# An antibody Fv against UPF0235 protein JO225_15270

The surface that this antibody Fv covered on UPF0235 protein JO225_15270 was built mostly from strands, together with the target's N-terminus. It mixed exposed hydrophobic side chains with charged ones, several of them basic. Nothing was assayed: every structure and every effect on binding was a model's prediction.

Target sequence: MTSRLEVLAKPGARAPGIIRRGDAVVVAVRERAVEGRANDALVRAVADWLGLAPSRVTLIRGESARRKLLMVDGIDEAELRARVAALREG

Starting Fv: VH: EVQLVESGGGLVQPDGSLRLSCAVSGYSVEKIYLLNWIRQTPGKGLEWVASVASNGAKFYNPSVKGRITISRDGSKNTFYLQMNSLRAEDTAVYYCAKDPHYGFDFAFDVWGQGTLVTVSS VL: DIQLTQSPSSLSASVGDRVTITCRASKSISYNNKNYLNWYQQKPGRAPKLLIYATTNLQSGVPSRFSGSGSGTHFTLTISSLQPEDFATYYCQQGVVFPFTFGQGTKVEIK

Co-folded model of the target and the binder:
Amino acid sequence: MTSRLEVLAKPGARAPGIIRRGDAVVVAVRERAVEGRANDALVRAVADWLGLAPSRVTLIRGESARRKLLMVDGIDEAELRARVAALREG
Amino acid sequence: EVQLVESGGGLVQPDGSLRLSCAVSGYSVEKIYLLNWIRQTPGKGLEWVASVASNGAKFYNPSVKGRITISRDGSKNTFYLQMNSLRAEDTAVYYCAKDPHYGFDFAFDVWGQGTLVTVSS
Amino acid sequence: DIQLTQSPSSLSASVGDRVTITCRASKSISYNNKNYLNWYQQKPGRAPKLLIYATTNLQSGVPSRFSGSGSGTHFTLTISSLQPEDFATYYCQQGVVFPFTFGQGTKVEIK
């Protein structure tokens, strides 16, 4: 079973990283939102944060939007929620 | 109007192979965000089988993983379900269906008529 | 996997009756105050037809006598005044995570 992760993308950021803002997961990447570069970097950043291969993280909604839906394979919902809760609040 | 039409069903022997096709008209198969196969039996009801997303990502029900491959062909406006190592429990009516892209919901708004696959003993 | 259990499995009703069908999920399907539970109608020999998406939204072309409600793990489909064309089997489906799953169905029969 996949797990569901909604994120807010921040392309072109000077300080890349993944933080929590309330219930929202914010993924900042240095790459600009050009020709899918930011999306690829976002997928890699999420995979790295979760200790998963990039192929286990799929951007399935919101390719052209700040709000994005990822499907994550290899981590269950309870563990994913725990990792989100452990993120630094920004 | 978007229409989906399945073909390729029929009788197949156990451990055999079969390829189902879903021809799409009225819309480009490349622009549909999620293309799906769903099967139905009297005993198990409706069961999602596989999906392929517009970006090429593929998802499979664990019950069929390793035996089934979904793919699409934009030049023929068609997507496929390749089924190998077929078993009696794979006997079902197979539907193709598209996702309407209603935000972050995954639903099935247009369905084909279904094609029957029978795995004989 | 998120299992969906419908209640009742079947019912008999008369034209004009109010009918309520429930769907219970084995895990919450609520996410950011959204509940991605869909409802389908199926008549014998036909493919399912989408009625309700995201719990409460009526699909285009579906009569307003159909409505949906619920959150978390408990959802309902209501037919406010049953019509002859409404005798069918109804399915819920979760549109949250792979594998997508369906309820076992509720058959609505004429009394």
């Amino acid at each position: 079973m996949t797990s569901r992760l909604e994120v807010l993308a921040k392309p072109g950021a000077r300080a890349p990283g993944i933080i929590r803002r309330g219930d929202a997961v914010v993924v900042a990447v240095r790459e600009r939102a050009v020709e899918g570069r930011a999306n690829d970097a976002l997928v890699r950043a999420v995979a790295d944060w979760l200790g998963l291969a990039p192929s286990r993280v799929t951007l399935i909604r919101g390719e052209s939007a700040r709000r994005k839906l990822l499907m994550v394979d290899g981590i269950d919902e309870a563990e994913l929620r725990a990792r989100v809760a452990a993120l630094r609040e920004g | 109007e978007v229409q989906l039409v399945e073909s390729g069903g029929g009788l197949v022997q156990p451990d055999g192979s079969l390829r189902l096709s879903c021809a799409v008209s009225g819309y480009s198969v490349e622009k549909i965000y999620l293309l799906n196969w769903i099967r139905q039996t009297p005993g198990k009801g409706l069961e999602w089988v596989a999906s392929v997303a517009s970006n090429g990502a593929k998802f499979y029900n664990p019950s069929v993983k390793g035996r089934i491959t979904i793919s699409r062909d934009g030049s023929k406006n068609t997507f496929y379900l390749q089924m190998n190592s077929l078993r009696a429990e794979d006997t079902a009516v197979y539907y193709c269906a598209k996702d309407p892209h209603y935000g972050f919901d995954f639903a099935f708004d247009v369905w084909g008529q279904g094609t029957l696959v029978t795995v004989s003993s | 996997d998120i299992q969906l259990t419908q209640s009742p499995s079947s019912l008999s009703a008369s034209v004009g009756d109010r009918v309520t069908i429930t769907c219970r999920a084995s895990k919450s399907i609520s996410y950011n105050n959204k509940n991605y539970l869909n409802w389908y109608q199926q008549k014998p020999g036909r493919a399912p037809k989408l009625l309700i998406y995201a719990t409460t939204n009526l699909q285009s072309g579906v009569p307003s006598r159909f409505s949906g409600s619920g959150s978390g793990t408990h959802f309902t489909l209501t037919i406010s005044s049953l019509q002859p064309e409404d005798f069918a089997t109804y399915y819920c489906q979760q549109g949250v995570v792979f594998p997508f799953t369906f309820g076992q169905g509720t058959k609505v029969e004429i009394k």

Residues are numbered sequentially along each chain, and those of the antibody are marked heavy or light. At the start, CDR-H3 lay over target I60, R61 and L69, while the light chain covered target M1 through E6. Each design was compared with the parent sequence, meaning the best one found up to that point.

## CDR-L3 and the rim of the interface

Predicted binding after light P99->K was far weaker. The proline had rested against target M1, whereas the lysine found no stable partner. Contacts shifted elsewhere too: light N32 lost its hydrogen bond to target E6, and light K34 came close to the similarly charged target R67. Proline restricts the backbone, so it may have held CDR-L3 in a shape on which other contacts depended.

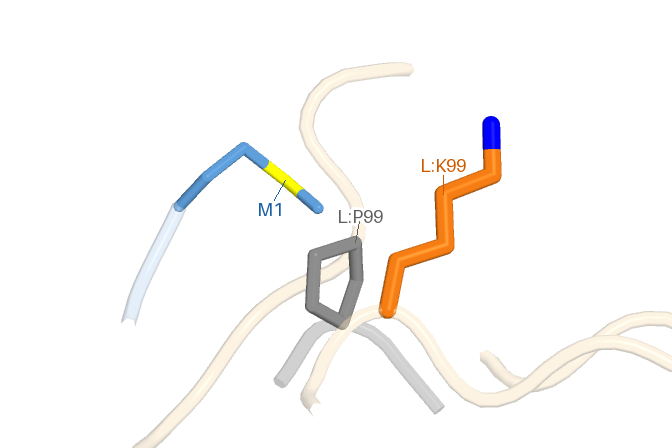
Light P99->K beside target M1, with the old side chain in gray, the new one in orange and the target in blue. Throughout, dashed lines are the polar contacts of just the one model drawn; some don't hold up in repeat predictions, and the text doesn't count them.

The computed affinity conferred by heavy Y33->D + light T55->A roughly equalled that of the parent sequence. The tyrosine had only grazed target R61, while the aspartate lay against it and formed a salt bridge. Light position 55 made no lasting contact in either form. Despite the complementary charges, the pair brought no net gain and was not kept.

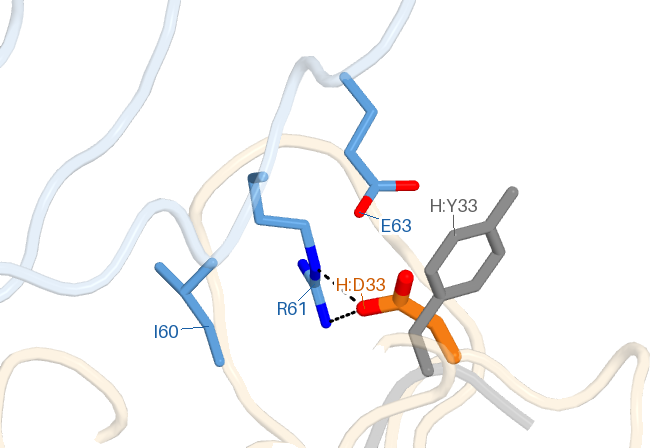
Heavy Y33->D with target I60, R61 and E63.

## CDR-H3 and the neighboring heavy loops

The model indicated that heavy F104->H greatly weakened the interface. The phenylalanine had nestled among target E6, R61, R67, K68 and L69, with its backbone hydrogen-bonded to target R4. With histidine, the Fv could not be placed reliably. Long charged side chains have hydrocarbon stems, and these probably suited a nonpolar ring better than a smaller, more polar one.

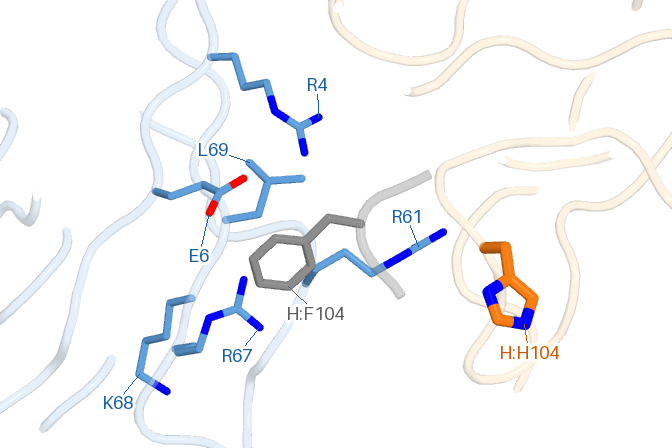
Heavy F104->H, laid onto the parent's pose, among target R4, E6, R61, R67, K68 and L69.

Next, heavy K31->D + heavy K58->A was examined, and predicted binding was diminished. Neither position held a steady contact with the target before or after, so the contacts did not explain the loss.

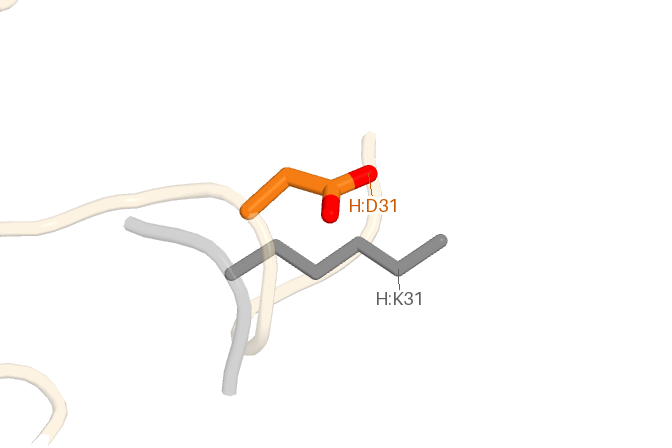
Heavy K31->D, with no target residue near enough to draw.

Modelled binding after heavy Y102->R + heavy F106->L was about the same. Unlike the tyrosine, heavy R102 made a backbone hydrogen bond to target R61. The leucine kept the phenylalanine's hydrophobic contacts with target I60 and L69 but no longer reached target R61 or M71. Hydrogen bonds elsewhere were both gained and lost, perhaps cancelling out, and the parent sequence stayed unchanged.

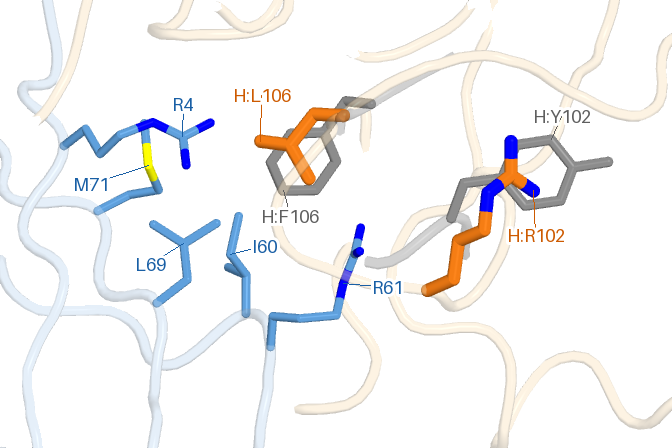
Heavy Y102->R + heavy F106->L with target R4, I60, R61, L69 and M71.

## CDR-L2 and CDR-H1

The affinity predicted for light T55->A alone trailed far behind that of the parent sequence. The threonine had no stable contact with the target, yet the variant had no dependable bound arrangement. The contacts explained neither this loss nor why the same substitution had been tolerated alongside heavy Y33->D.

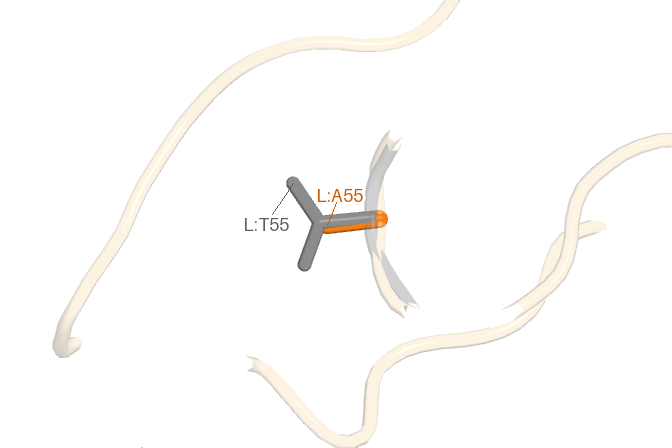
Light T55->A, laid onto the parent's pose, with no target residue in drawing range.

According to the model, heavy L34->R + heavy G103->I weakened the interface. The leucine had brushed target I60, and the glycine backbone had hydrogen-bonded to target R61. The Fv now sat differently: heavy R34 formed a salt bridge with target D48 but pressed against the positive target R44, to which the backbone of heavy I103 also bonded. Added charge or bulk may have made the original placement unfavorable.

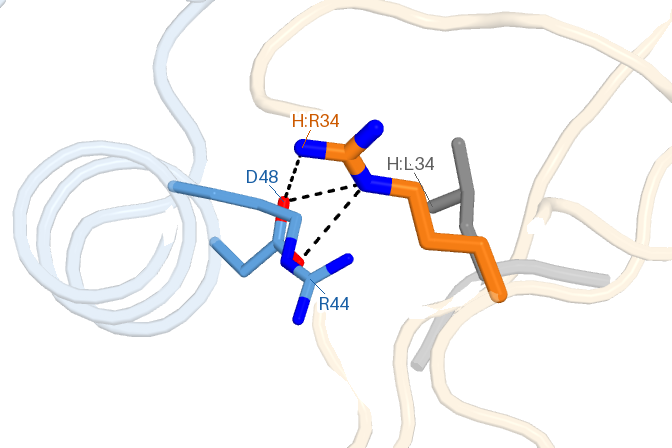
Heavy L34->R with target R44 and D48, the parent laid onto the new pose.

When heavy L34->F was examined, computed binding was sharply diminished. Where leucine had just reached target I60, phenylalanine left the model unable to settle on a complex. Both designs that enlarged this residue had fared worse, which suggested limited room.

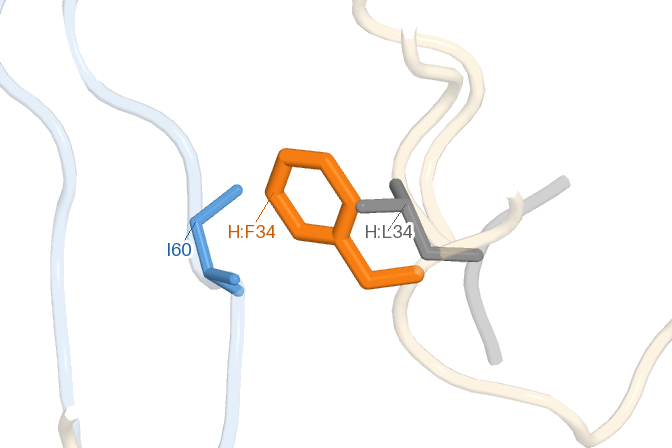
Heavy L34->F beside target I60.

## Outlying positions in CDR-L1 and CDR-H3

Expected binding after light N33->G was essentially the same. Neither residue engaged the target steadily, so the side chain appeared dispensable. The substitution was not carried forward.

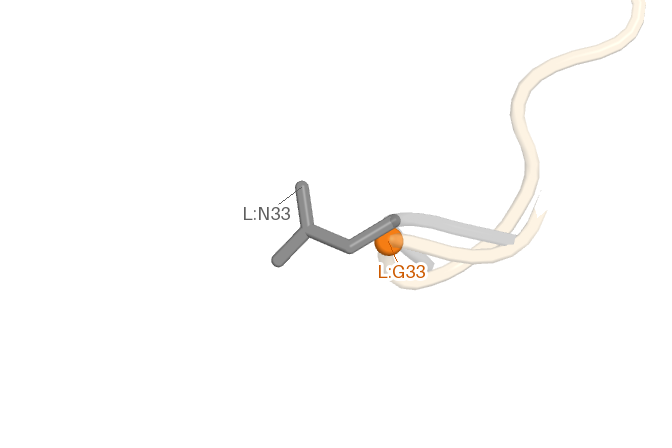
Light N33->G, with no target residue close enough to show.

The modelled affinity conferred by heavy Y102->R alone about matched that of the parent sequence, which was retained. Neither tyrosine nor arginine made a persistent contact, and the backbone hydrogen bond seen in the earlier pairing did not recur.

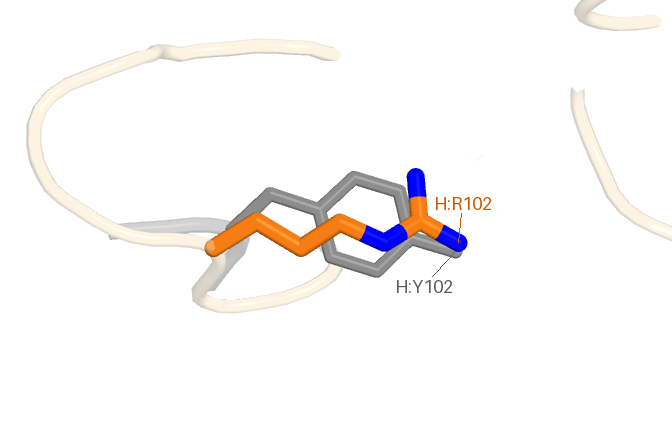
Heavy Y102->R, with no target residue near enough to appear.

## The surface around target R61

In the model, heavy Y33->D + heavy F106->L strengthened the interface, and this design became the parent sequence. The aspartate again replaced a glancing contact with a salt bridge to target R61, while the leucine kept target I60 and L69 and gave up target R61 and M71. Heavy L34 settled against target I60, and the backbone of heavy P100 bonded to target R61 as heavy H101 lost touch with it. Light Y36 replaced light N32 in hydrogen bonding to target E6.

Each substitution had appeared earlier in a neutral pair, and neither was tried alone, so the credit belonged to the combination. Possibly the smaller leucine let target R61 sit more favorably among its polar partners.

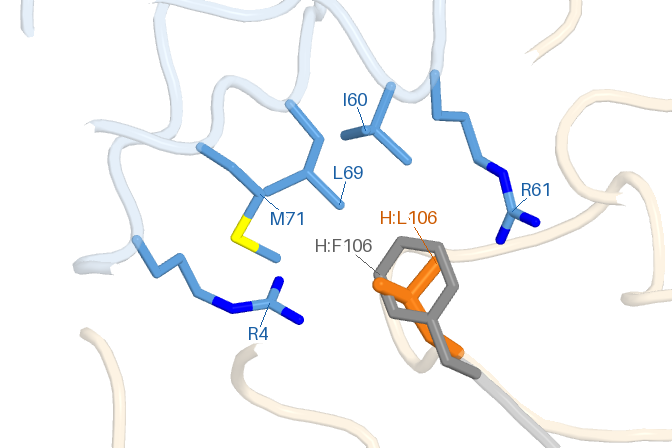
Heavy F106->L with target R4, I60, R61, L69 and M71.

On this background, heavy F104->W + heavy D105->Y was examined, and predicted binding was greatly diminished. Both positions kept their backbone hydrogen bonds. The tryptophan still touched target R67, K68 and L69 but lost target E6 and R61, and CDR-L3 loosened its hold on target T2. The larger rings may have fitted poorly, or removing a negative charge near a basic surface may have been costly.

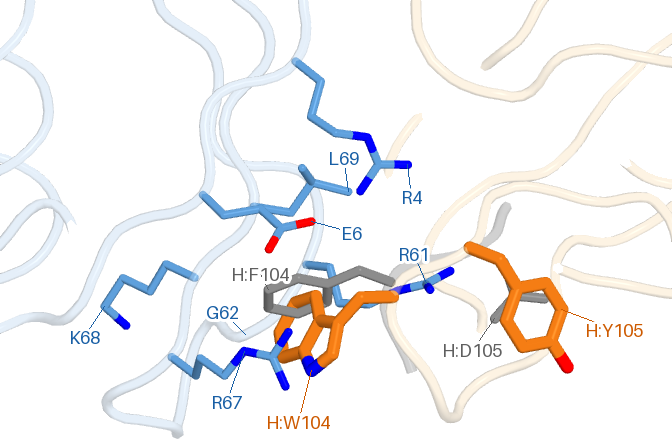
Heavy F104->W + heavy D105->Y with target R4, E6, R61, G62, R67, K68 and L69.

Computed binding after heavy D33->N + heavy F104->S was much weaker. The pair removed both a charge that had bridged to target R61 and the ring lying between target R61, L69 and their neighbors. No trustworthy pose emerged, and the two effects could not be separated.

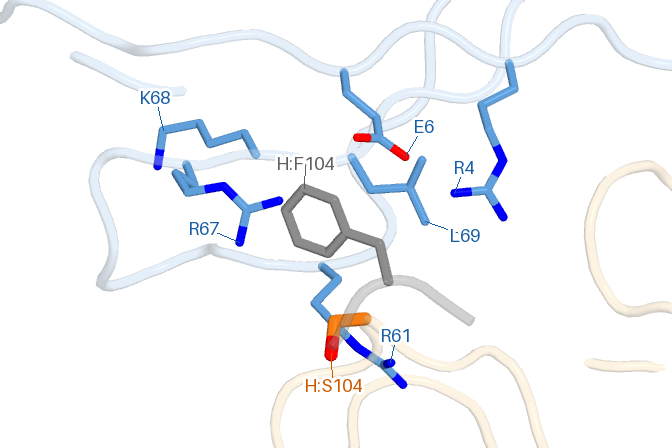
Heavy F104->S, laid onto the parent's pose, among target R4, E6, R61, R67, K68 and L69.

The affinity expected from heavy D33->K + light S30->Y trailed that of the parent sequence. The lysine still lay against target R61 but could not form the salt bridge, and the backbone bond from heavy D105 to that arginine disappeared. The light-chain serine had skimmed target R81, while the tyrosine held no steady contact. Charge reversal was the likelier cause, though it was not isolated.

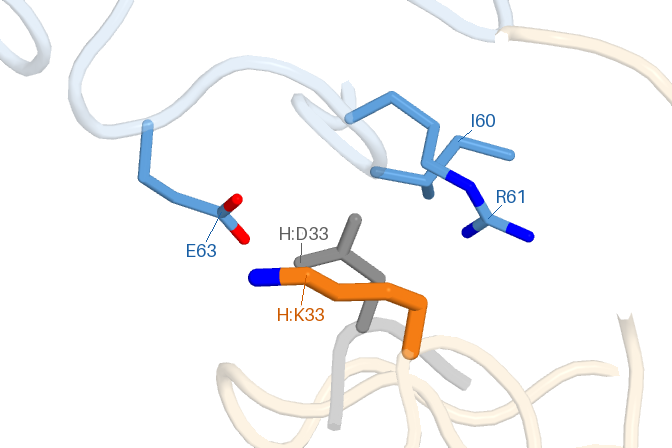
Heavy D33->K with target I60, R61 and E63.

The model found that heavy S54->K strengthened the interface, and the substitution was kept. Serine had scarcely reached target E63, a loop residue, whereas the longer, positive lysine formed a salt bridge with it. Heavy A57 also came against target T58, while heavy N55 lost its hydrogen bond to the backbone of target L59. The new contacts presumably outweighed that loss.

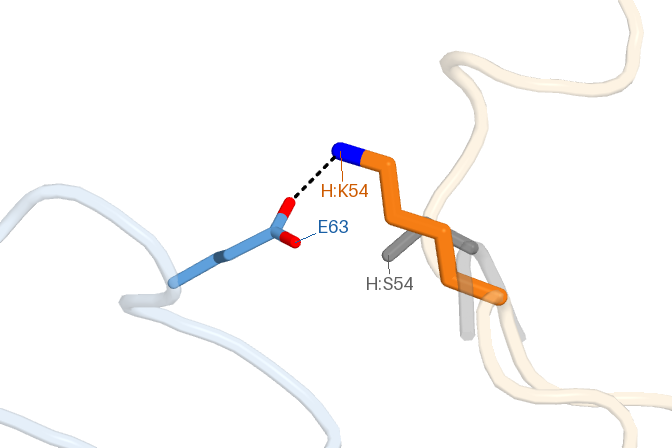
Heavy S54->K beside target E63.

## The interface as a whole

The best design carried heavy Y33->D + heavy S54->K + heavy F106->L, with the light chain unchanged. It was predicted to bind better than the starting Fv, and its interface was modelled with confidence.

Final Fv: VH: EVQLVESGGGLVQPDGSLRLSCAVSGYSVEKIDLLNWIRQTPGKGLEWVASVAKNGAKFYNPSVKGRITISRDGSKNTFYLQMNSLRAEDTAVYYCAKDPHYGFDLAFDVWGQGTLVTVSS VL: DIQLTQSPSSLSASVGDRVTITCRASKSISYNNKNYLNWYQQKPGRAPKLLIYATTNLQSGVPSRFSGSGSGTHFTLTISSLQPEDFATYYCQQGVVFPFTFGQGTKVEIK

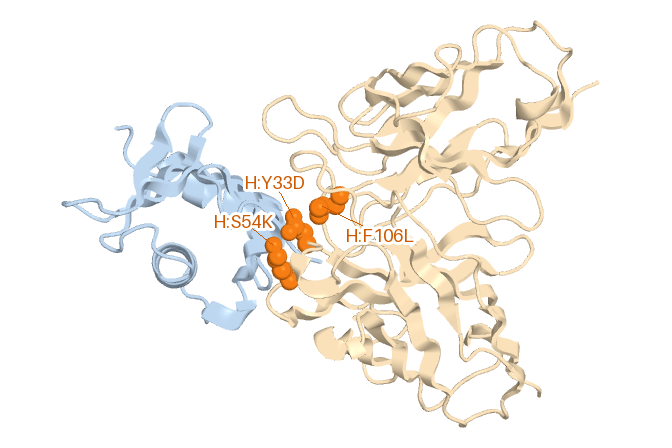
The final complex, with the target in pale blue, the Fv in pale orange and the side chains that differ from the start as orange spheres.

The predictions favored a binder that matched the target's charges locally: acidic heavy D33 and D99 around target R61, and basic heavy K54 opposite target E63. On the hydrophobic patch they favored phenylalanine at heavy 104, leucine at heavy 34 and, in combination with heavy D33, leucine at heavy 106. Heavy F59 and light F98 added aromatic contacts with target I60, and light Y31, Y36 and V97 covered the target's N-terminal stretch, although none of these was varied.

The predictions argued against replacing heavy F104, enlarging heavy L34, or putting lysine at heavy 33 or light 99. They also favored keeping light T55 and the heavy K31 and K58 pair, since even residues without a steady target contact were not always free to change.